Biochemist: How does a nanobody grip a site made mostly of loops, where exposed backbone lies among greasy side chains, cysteines and scattered charges? The target is a gammaproteobacterial 2Fe-2S iron-sulfur cluster binding domain-containing protein.

Target sequence: MPEGASARFIGKGTTVNEEFVVRLARSGTAVTVPAGGSILYSLLTAGIEVPYACGVGICGACEQSVLSGTPEHRDFVLSEEEQAAGRVLICCAGSRTPELELDL

Starting nanobody: QVQLVESGGGLVQAGGSLRLSCAASGLTFIIDIMGWFRQAPGKEREFVAAIFRGGTIYYADSVKGRFTISRDNSKNTQYLQMNSLKPEDTAVYYCAAIRVLDPYYFDLIVYWGQGTQVTVSS

Backbone model:
């Protein structure tokens, strides 16, 4: 850990994601999330409306369902059981796979 | 050097109250988010409450209506009033201060306190 109280912190994880693709199952659209990028803001920048509030993984307003792929969870809201059930907070989550498919 | 100093923890009977405070020193700016997280033995650290510089407040569902967070921006100090305490509130409470560098990249700096024990007896 860095000495002192300061560190860059991405939710619970310390890993900066490489670039990945988010596929939206209902619309058929795909959006590229740049390396270190936010799923939430990548969707918003692409003109896709999604709910959000805090933006830092503490309120749960940005929750979505994952249909395929493995997210990298960085929130403080979802339990391991909820994560295994396919729930994700898109404001802070990354991806362990090159693609994630969301139920959007 | 940024340091977070918590105070106000202790032992209290169920139904009682405690007031936690946390001062962040070593900052030359008003921190974006101040908040509290807690960790009970054998559990993951969980969110309790946060207050943004602009006054927006978030609470975990389990504490809504019982806990109140506030901050003094001029001192980078936050307070957590905990009322109607329950045994399930027993945990180490950690102060956090969060600087948002770039929300488009989820780029944050989080400063953590050392924690203060809160024990609620039945």
């Amino acid at each position: 850990m860095p000495e002192g109280a300061s560190a860059r912190f991405i939710g619970k994880g310390t890993t900066v994601n490489e670039e990945f693709v988010v596929r939206l199952a209902r619309s058929g659209t795909a959006v590229t999330v740049p390396a270190g990028g936010s799923i939430l803001y990548s969707l918003l920048t692409a003109g896709i409306e999604v709910p959000y509030a805090c933006g830092v993984g503490i309120c749960g307003a940005c929750e979505q369902s994952v249909l395929s792929g493995t997210p990298e969870h960085r929130d403080f809201v979802l339990s391991e059981e909820e994560q295994a059930a396919g729930r994700v907070l898109i404001c802070c989550a990354g991806s362990r796979t090159p693609e994630l498919e969301l139920d959007l | 050097q940024v340091q977070l100093v918590e105070s106000g923890g202790g032992l209290v009977q169920a139904g009682g109250s405690l007031r936690l405070s946390c001062a962040a020193s070593g900052l030359t700016f008003i921190i974006d988010i101040m908040g509290w997280f807690r960790q009970a033995p054998g559990k993951e650290r969980e969110f309790v409450a946060a207050i943004f510089r602009g006054g927006t407040i978030y609470y975990a569902d389990s504490v809504k209506g019982r806990f109140t967070i506030s901050r003094d921006n001029s001192k980078n100090t936050q307070y957590l009033q905990m009322n109607s305490l329950k045994p399930e509130d027993t945990a180490v409470y950690y102060c956090a201060a969060i600087r948002v560098l770039d929300p488009y990249y989820f780029d944050l700096i989080v400063y953590w306190g050392q924690g203060t024990q809160v024990t609620v007896s039945s």

Structural biologist: It has to cover the nonpolar surface while giving buried polar groups a partner. Every structure and outcome here is a model's prediction, with no binding measured. Initially, CDR2 rests on the target's loop around Cys54, CDR3 pairs with its backbone at Ala7 and Phe9, and framework aromatics cover its Ile58 and Phe76. Numbering runs sequentially along each chain, without an antibody scheme.

Biochemist: Each step mutates the running best, for now the starting nanobody. What about methionine in place of Pro103 and valine in place of Phe106, in CDR3?

Structural biologist: Predicted binding is essentially unchanged, so neither is kept. Methionine only grazes the target's Tyr41, as proline does. Valine trades the ring's contacts with the target's Ile10, Val56, Arg74 and Cys92 for Phe9 and Ser38, suggesting that the ring is dispensable.

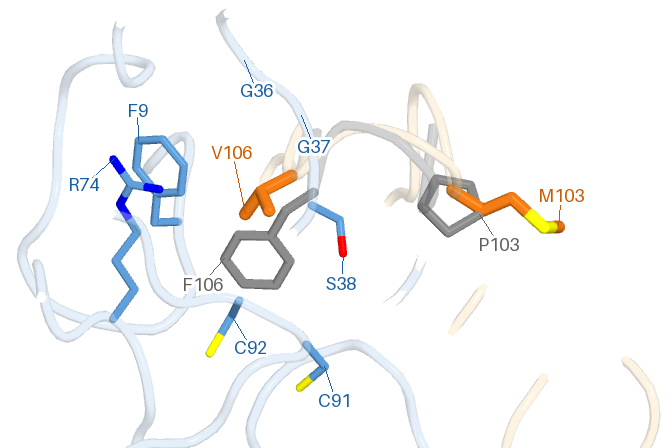
Met103 and Val106 with target Phe9, Ser38 and Cys92; old side chains are gray, new ones orange and target residues blue. The close-ups each come from a single predicted structure, whose polar contacts are dashed; the text goes by what most predictions agree on, which may be fewer bonds.

Biochemist: And phenylalanine in place of Ala50, in CDR2?

Structural biologist: Predicted affinity falls, and alanine stays. It just brushes the target's Ile58, and there may be no room for a ring, though the mutant has no reliable pose to check.

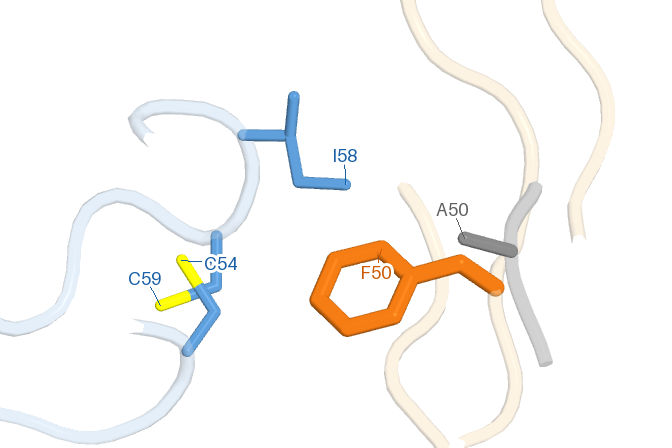
Phenylalanine replacing Ala50, with target Cys54, Ile58 and Cys59.

Biochemist: Serine in place of both Phe52 in CDR2 and Leu108 in CDR3?

Structural biologist: Predicted binding is reduced, and the pair is dropped. Phe52 covers the target's Cys54, while Leu108 lies against its Val56 and makes a backbone hydrogen bond with its Phe9. The mutant cannot be placed confidently. Small, polar serines probably leave those surfaces uncovered, but either could be responsible.

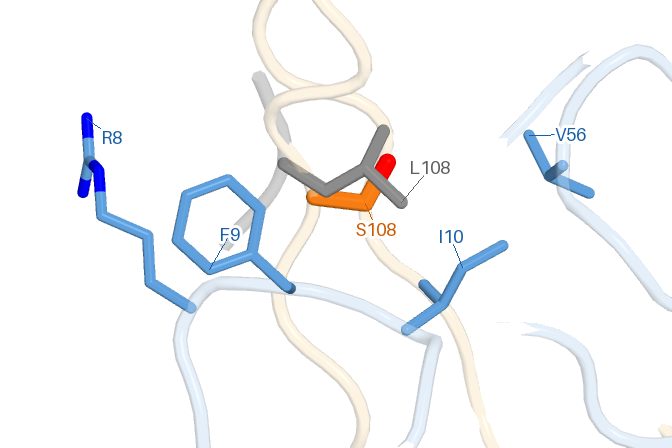
Serine replacing Leu108, with target Arg8, Phe9, Ile10 and Val56.

Biochemist: Histidine in place of Tyr111, at the end of CDR3?

Structural biologist: Predicted affinity holds about level, so tyrosine remains. Packing against the target's Ser6 becomes a hydrogen bond to it, perhaps an even trade since water can make that bond too.

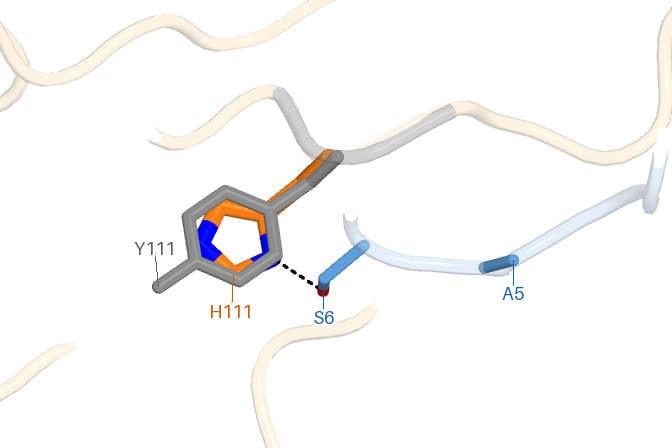
Histidine replacing Tyr111, with target Ala5 and Ser6.

Biochemist: What does aspartate in place of Tyr58 do in CDR2?

Structural biologist: By the model, that design is far less likely to bind, and it is discarded. The tyrosine spans the target's Ala53, Cys54, Ile58 and Cys59 and hydrogen-bonds to the Cys54 backbone. The mutant's pose is uncertain, but a short, charged side chain seems a poor substitute on this largely nonpolar patch.

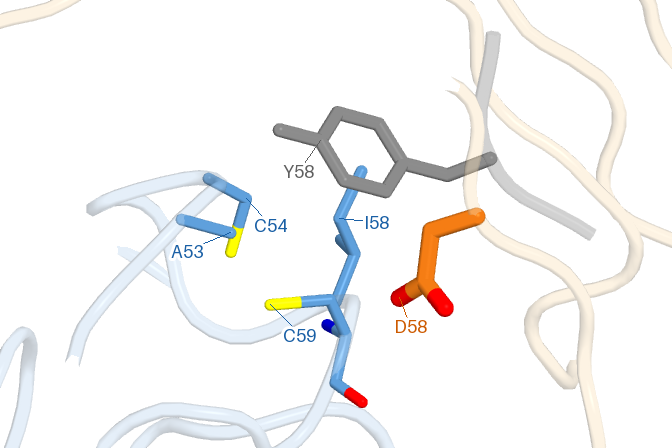
Aspartate replacing Tyr58, with target Ala53, Cys54, Ile58 and Cys59.

Biochemist: Histidine in place of Tyr104, in CDR3?

Structural biologist: Predicted binding is improved, making this the running best. Either ring rests against Tyr41 on a target helix. Elsewhere, the binder's Leu108 gains contact with the target's Phe9, while its Asp107 loses a salt bridge to Arg8 and its Tyr111 leaves Ser6. The smaller ring may let CDR3 resettle, but these contacts don't clearly explain the gain.

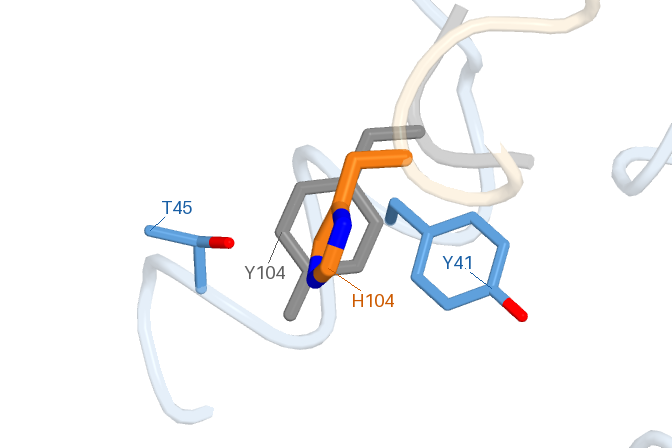
Histidine replacing Tyr104, with target Tyr41 and Thr45.

Biochemist: Now leucine in place of both Ala50 and CDR3's Val110?

Structural biologist: Predicted affinity falls steeply, and both are left behind. Ala50 lightly touches the target's Ile58, and Val110 its Ala5, Ala7 and Phe9. No dependable pose emerges. Crowding at position 50 would fit the phenylalanine result there, although Leu110 may contribute.

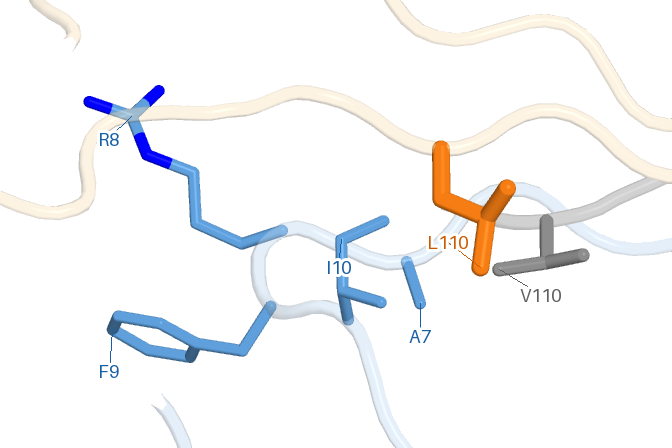
Leucine replacing Val110, with target Ala7, Arg8, Phe9 and Ile10.

Biochemist: Phenylalanine in place of both His104 and Val110?

Structural biologist: There is no real change in predicted binding, so the running best stands. Phe104 only skims the target's Tyr41, whereas Phe110 pairs with the Ala7 backbone and reaches Phe9 and Phe76. With other contacts shifting too, gains and losses may cancel. Position 110 can apparently accommodate bulk.

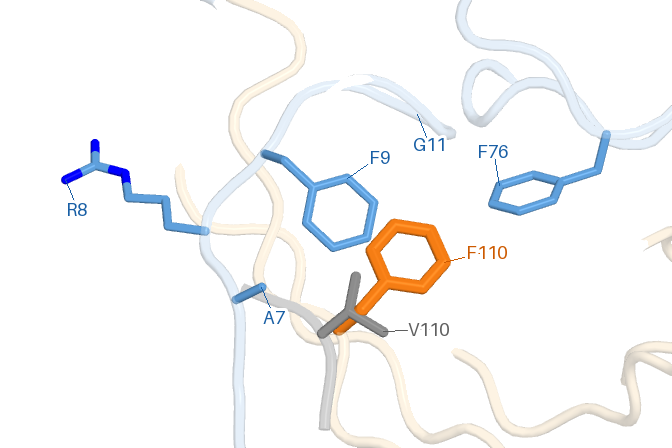
Phenylalanine replacing Val110, with target Ala7, Phe9 and Phe76.

Biochemist: Leucine in place of Tyr111?

Structural biologist: Predicted affinity stays much the same, and the mutation is not retained. Tyrosine has no consistent partner by now, and leucine merely grazes the target's Ala5. The binder's Leu108 loses its packing on Phe9 without evident cost.

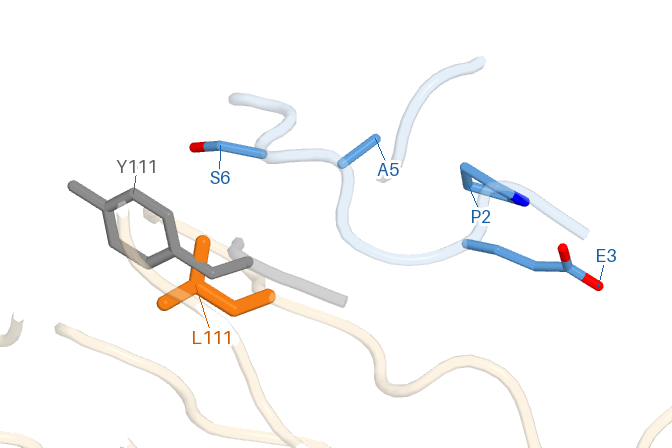
Leucine replacing Tyr111, with target Pro2, Glu3, Ala5 and Ser6.

Biochemist: How does asparagine fare in place of Phe106?

Structural biologist: Predicted affinity rises, and Asn106 joins the running best. The ring lies against the target's Phe9, Val56 and Cys92; asparagine instead rests on Arg8 and hydrogen-bonds to the Cys91 backbone. A compact amide plausibly satisfies a polar group that neither phenylalanine nor valine can. The binder's framework Trp112 also picks up the target's Pro2.

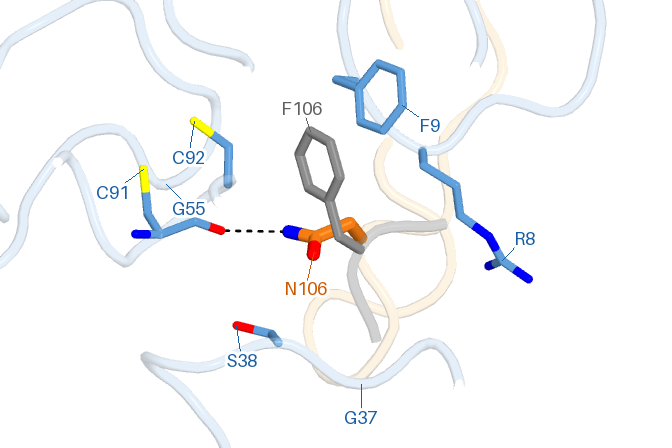
Asparagine replacing Phe106, with target Arg8, Phe9, Cys91 and Cys92.

Biochemist: Then tyrosine in place of Asn106, with isoleucine in place of Leu108?

Structural biologist: Predicted binding is greatly reduced, so neither carries forward. Tyrosine gives up the bond to the target's Cys91 for one to the Val56 backbone, and leans on Val56, Arg74 and Cys92. Isoleucine touches Val56 but loses leucine's backbone pairing with Ala7 and its packing on Arg8 and Phe9. The whole pose shifts, and the blame cannot be divided.

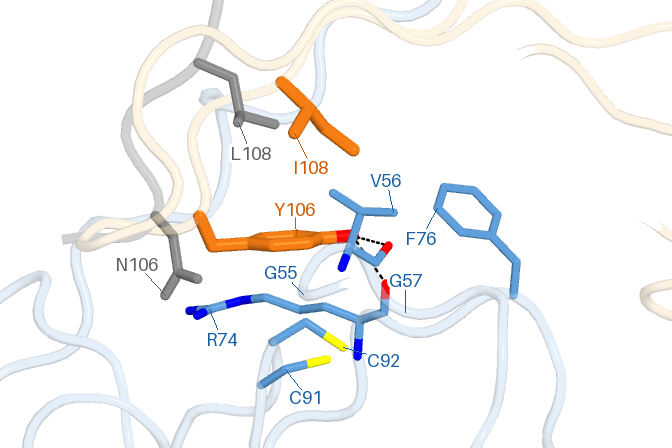
Tyr106 and Ile108 with target Val56, Arg74, Cys91 and Cys92.

Biochemist: Glutamate in place of Asp107, together with leucine in place of Tyr111?

Structural biologist: This pair is more likely to bind, by the model, and becomes the running best. Aspartate scarcely reaches the target's Arg8, whereas glutamate, one carbon longer, lies along it and forms a salt bridge. Leu111 touches the target's Gly4 just as tyrosine does. Leucine alone was neutral earlier, which points to glutamate, although that was before Asn106.

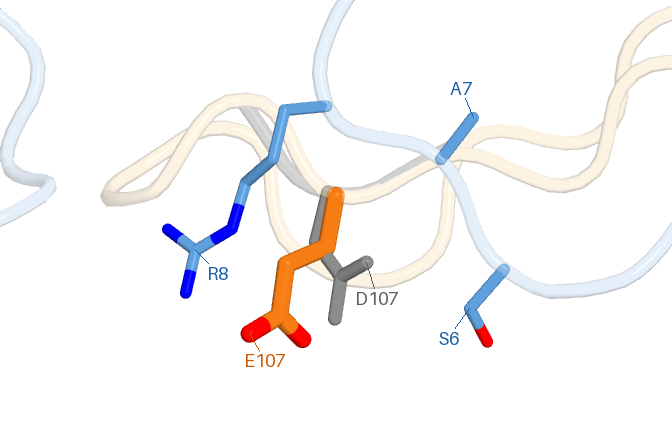
Glutamate replacing Asp107, with target Ser6, Ala7 and Arg8.

Biochemist: Glutamine in place of Asn106 and glutamate in place of Leu108?

Structural biologist: Predicted affinity is much lower, and both are rejected. The longer amide bonds to the target's Gly37 backbone instead of Cys91. Glu108 keeps leucine's contacts with Ala7 and Phe9 but puts a charge beside a nonpolar ring, and the binder's Glu107 stops packing on Arg8. Either the redirected amide or the charge could be costly.

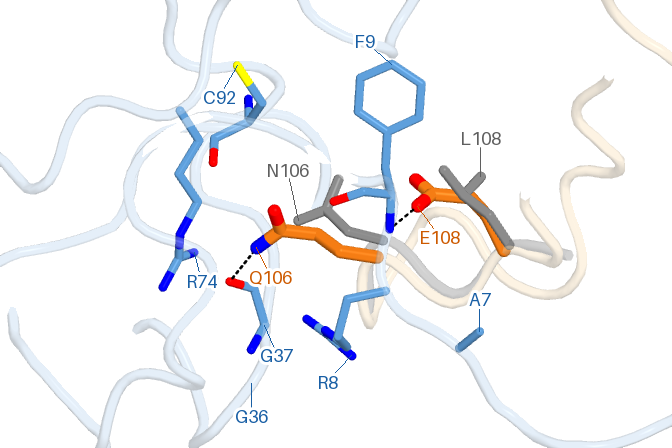
Gln106 and Glu108 with target Ala7, Phe9, Gly37 and Cys92.

Biochemist: Tyrosine in place of Glu107?

Structural biologist: Predicted binding is sharply reduced, so glutamate stays. The mutant lacks a trustworthy pose. Tyrosine cannot form the salt bridge with the target's Arg8, and since aspartate managed without one, the ring's bulk may matter too.

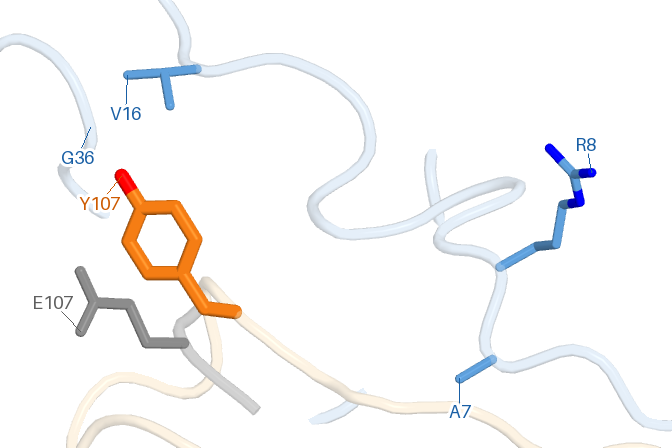
Tyrosine replacing Glu107, with target Ala7, Arg8, Val16 and Gly36.

Biochemist: What about valine in place of Pro103?

Structural biologist: Predicted affinity drops a long way, and proline is kept. Both touch the target's Tyr41, but the binder's Tyr105 loses a backbone hydrogen bond to Arg8, its Phe37 leaves Ile10, and its Tyr58 leaves Ile58. Proline may brace the loop in its present shape. Methionine was tolerated in an earlier pair, so any such need depends on the context or the replacement.

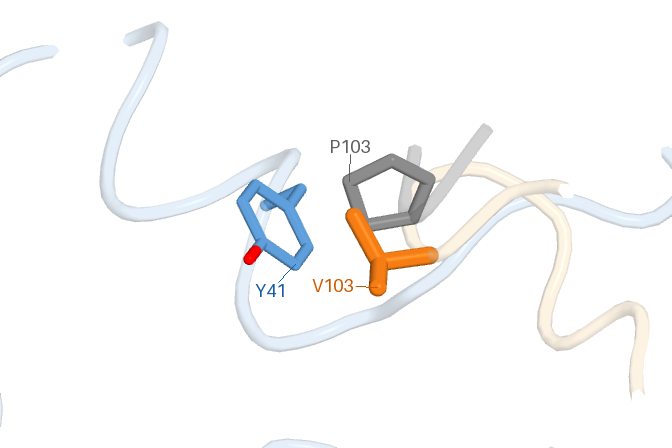
Valine replacing Pro103, with target Tyr41.

Biochemist: Tryptophan in place of Tyr105 and lysine in place of Leu108?

Structural biologist: The model makes this design much less likely to bind, and it is set aside. Tyr105 lies over the target's Pro34, Gly36 and Gly37, and Leu108 against its Phe9. Tryptophan may be too large, or lysine's charge unwelcome near Phe9 and Arg8; without a credible pose, both remain guesses.

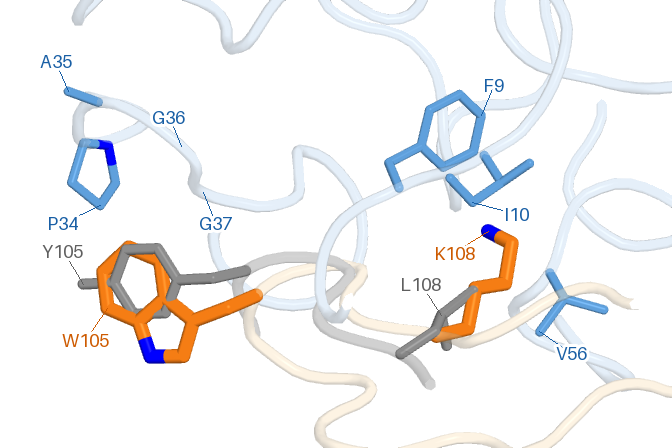
Trp105 and Lys108 with target Phe9, Pro34, Gly36 and Gly37.

Biochemist: Methionine in place of Phe52 and serine in place of CDR3's Ile109?

Structural biologist: Predicted affinity is higher, and both enter the running best. Methionine keeps the contact with the target's Cys54 but not with Ile58, while serine lets go of Gly4 and finds no stable partner. Lost contacts don't explain a gain, and neither mutation can be credited alone.

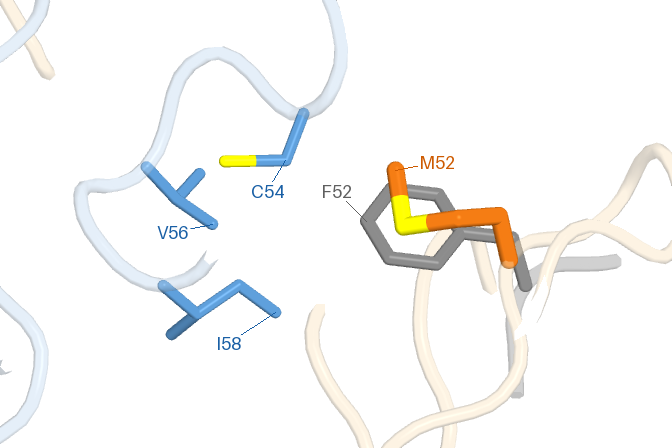
Methionine replacing Phe52, with target Cys54, Val56 and Ile58.

Biochemist: Which design is best overall?

Structural biologist: That one, carrying Met52, His104, Asn106, Glu107, Ser109 and Leu111. Its predicted binding is greatly improved over the start, and its interface is modelled with confidence.

Final nanobody: QVQLVESGGGLVQAGGSLRLSCAASGLTFIIDIMGWFRQAPGKEREFVAAIMRGGTIYYADSVKGRFTISRDNSKNTQYLQMNSLKPEDTAVYYCAAIRVLDPHYNELSVLWGQGTQVTVSS

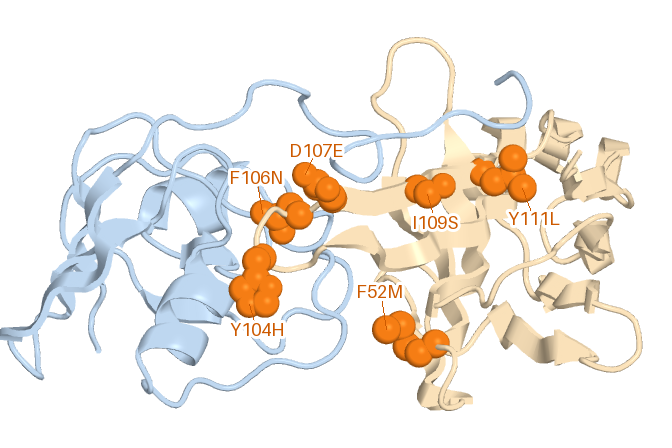
The final complex, with the target pale blue, the binder pale orange and side chains that differ from the start as orange spheres.

Biochemist: So what does this target want from a binder?

Structural biologist: The predictions favor nonpolar cover for its Cys54 loop, from the binder's Tyr58, Met52 and Ile33, with a small residue at 50. The binder's framework Phe37, Phe47 and Trp112 extend that cover over the target's Ile10, Ile58 and Phe76, and its Glu44 pairs with Lys12, though none of these four is varied.

In CDR3, they favor Pro103 and His104 against the target's Tyr41, Tyr105 over its Gly36 and Gly37, a short amide at 106 for the Cys91 backbone, an acid at 107 long enough to reach Arg8, and leucine at 108 against Phe9. Positions 109 and 111 look more forgiving.

They disfavor bulk at 50, aspartate at 58, valine at 103 and tyrosine at 107. Replacing Leu108 also looks risky, as do glutamine or tyrosine at 106 and tryptophan at 105, though that evidence comes only from paired mutations.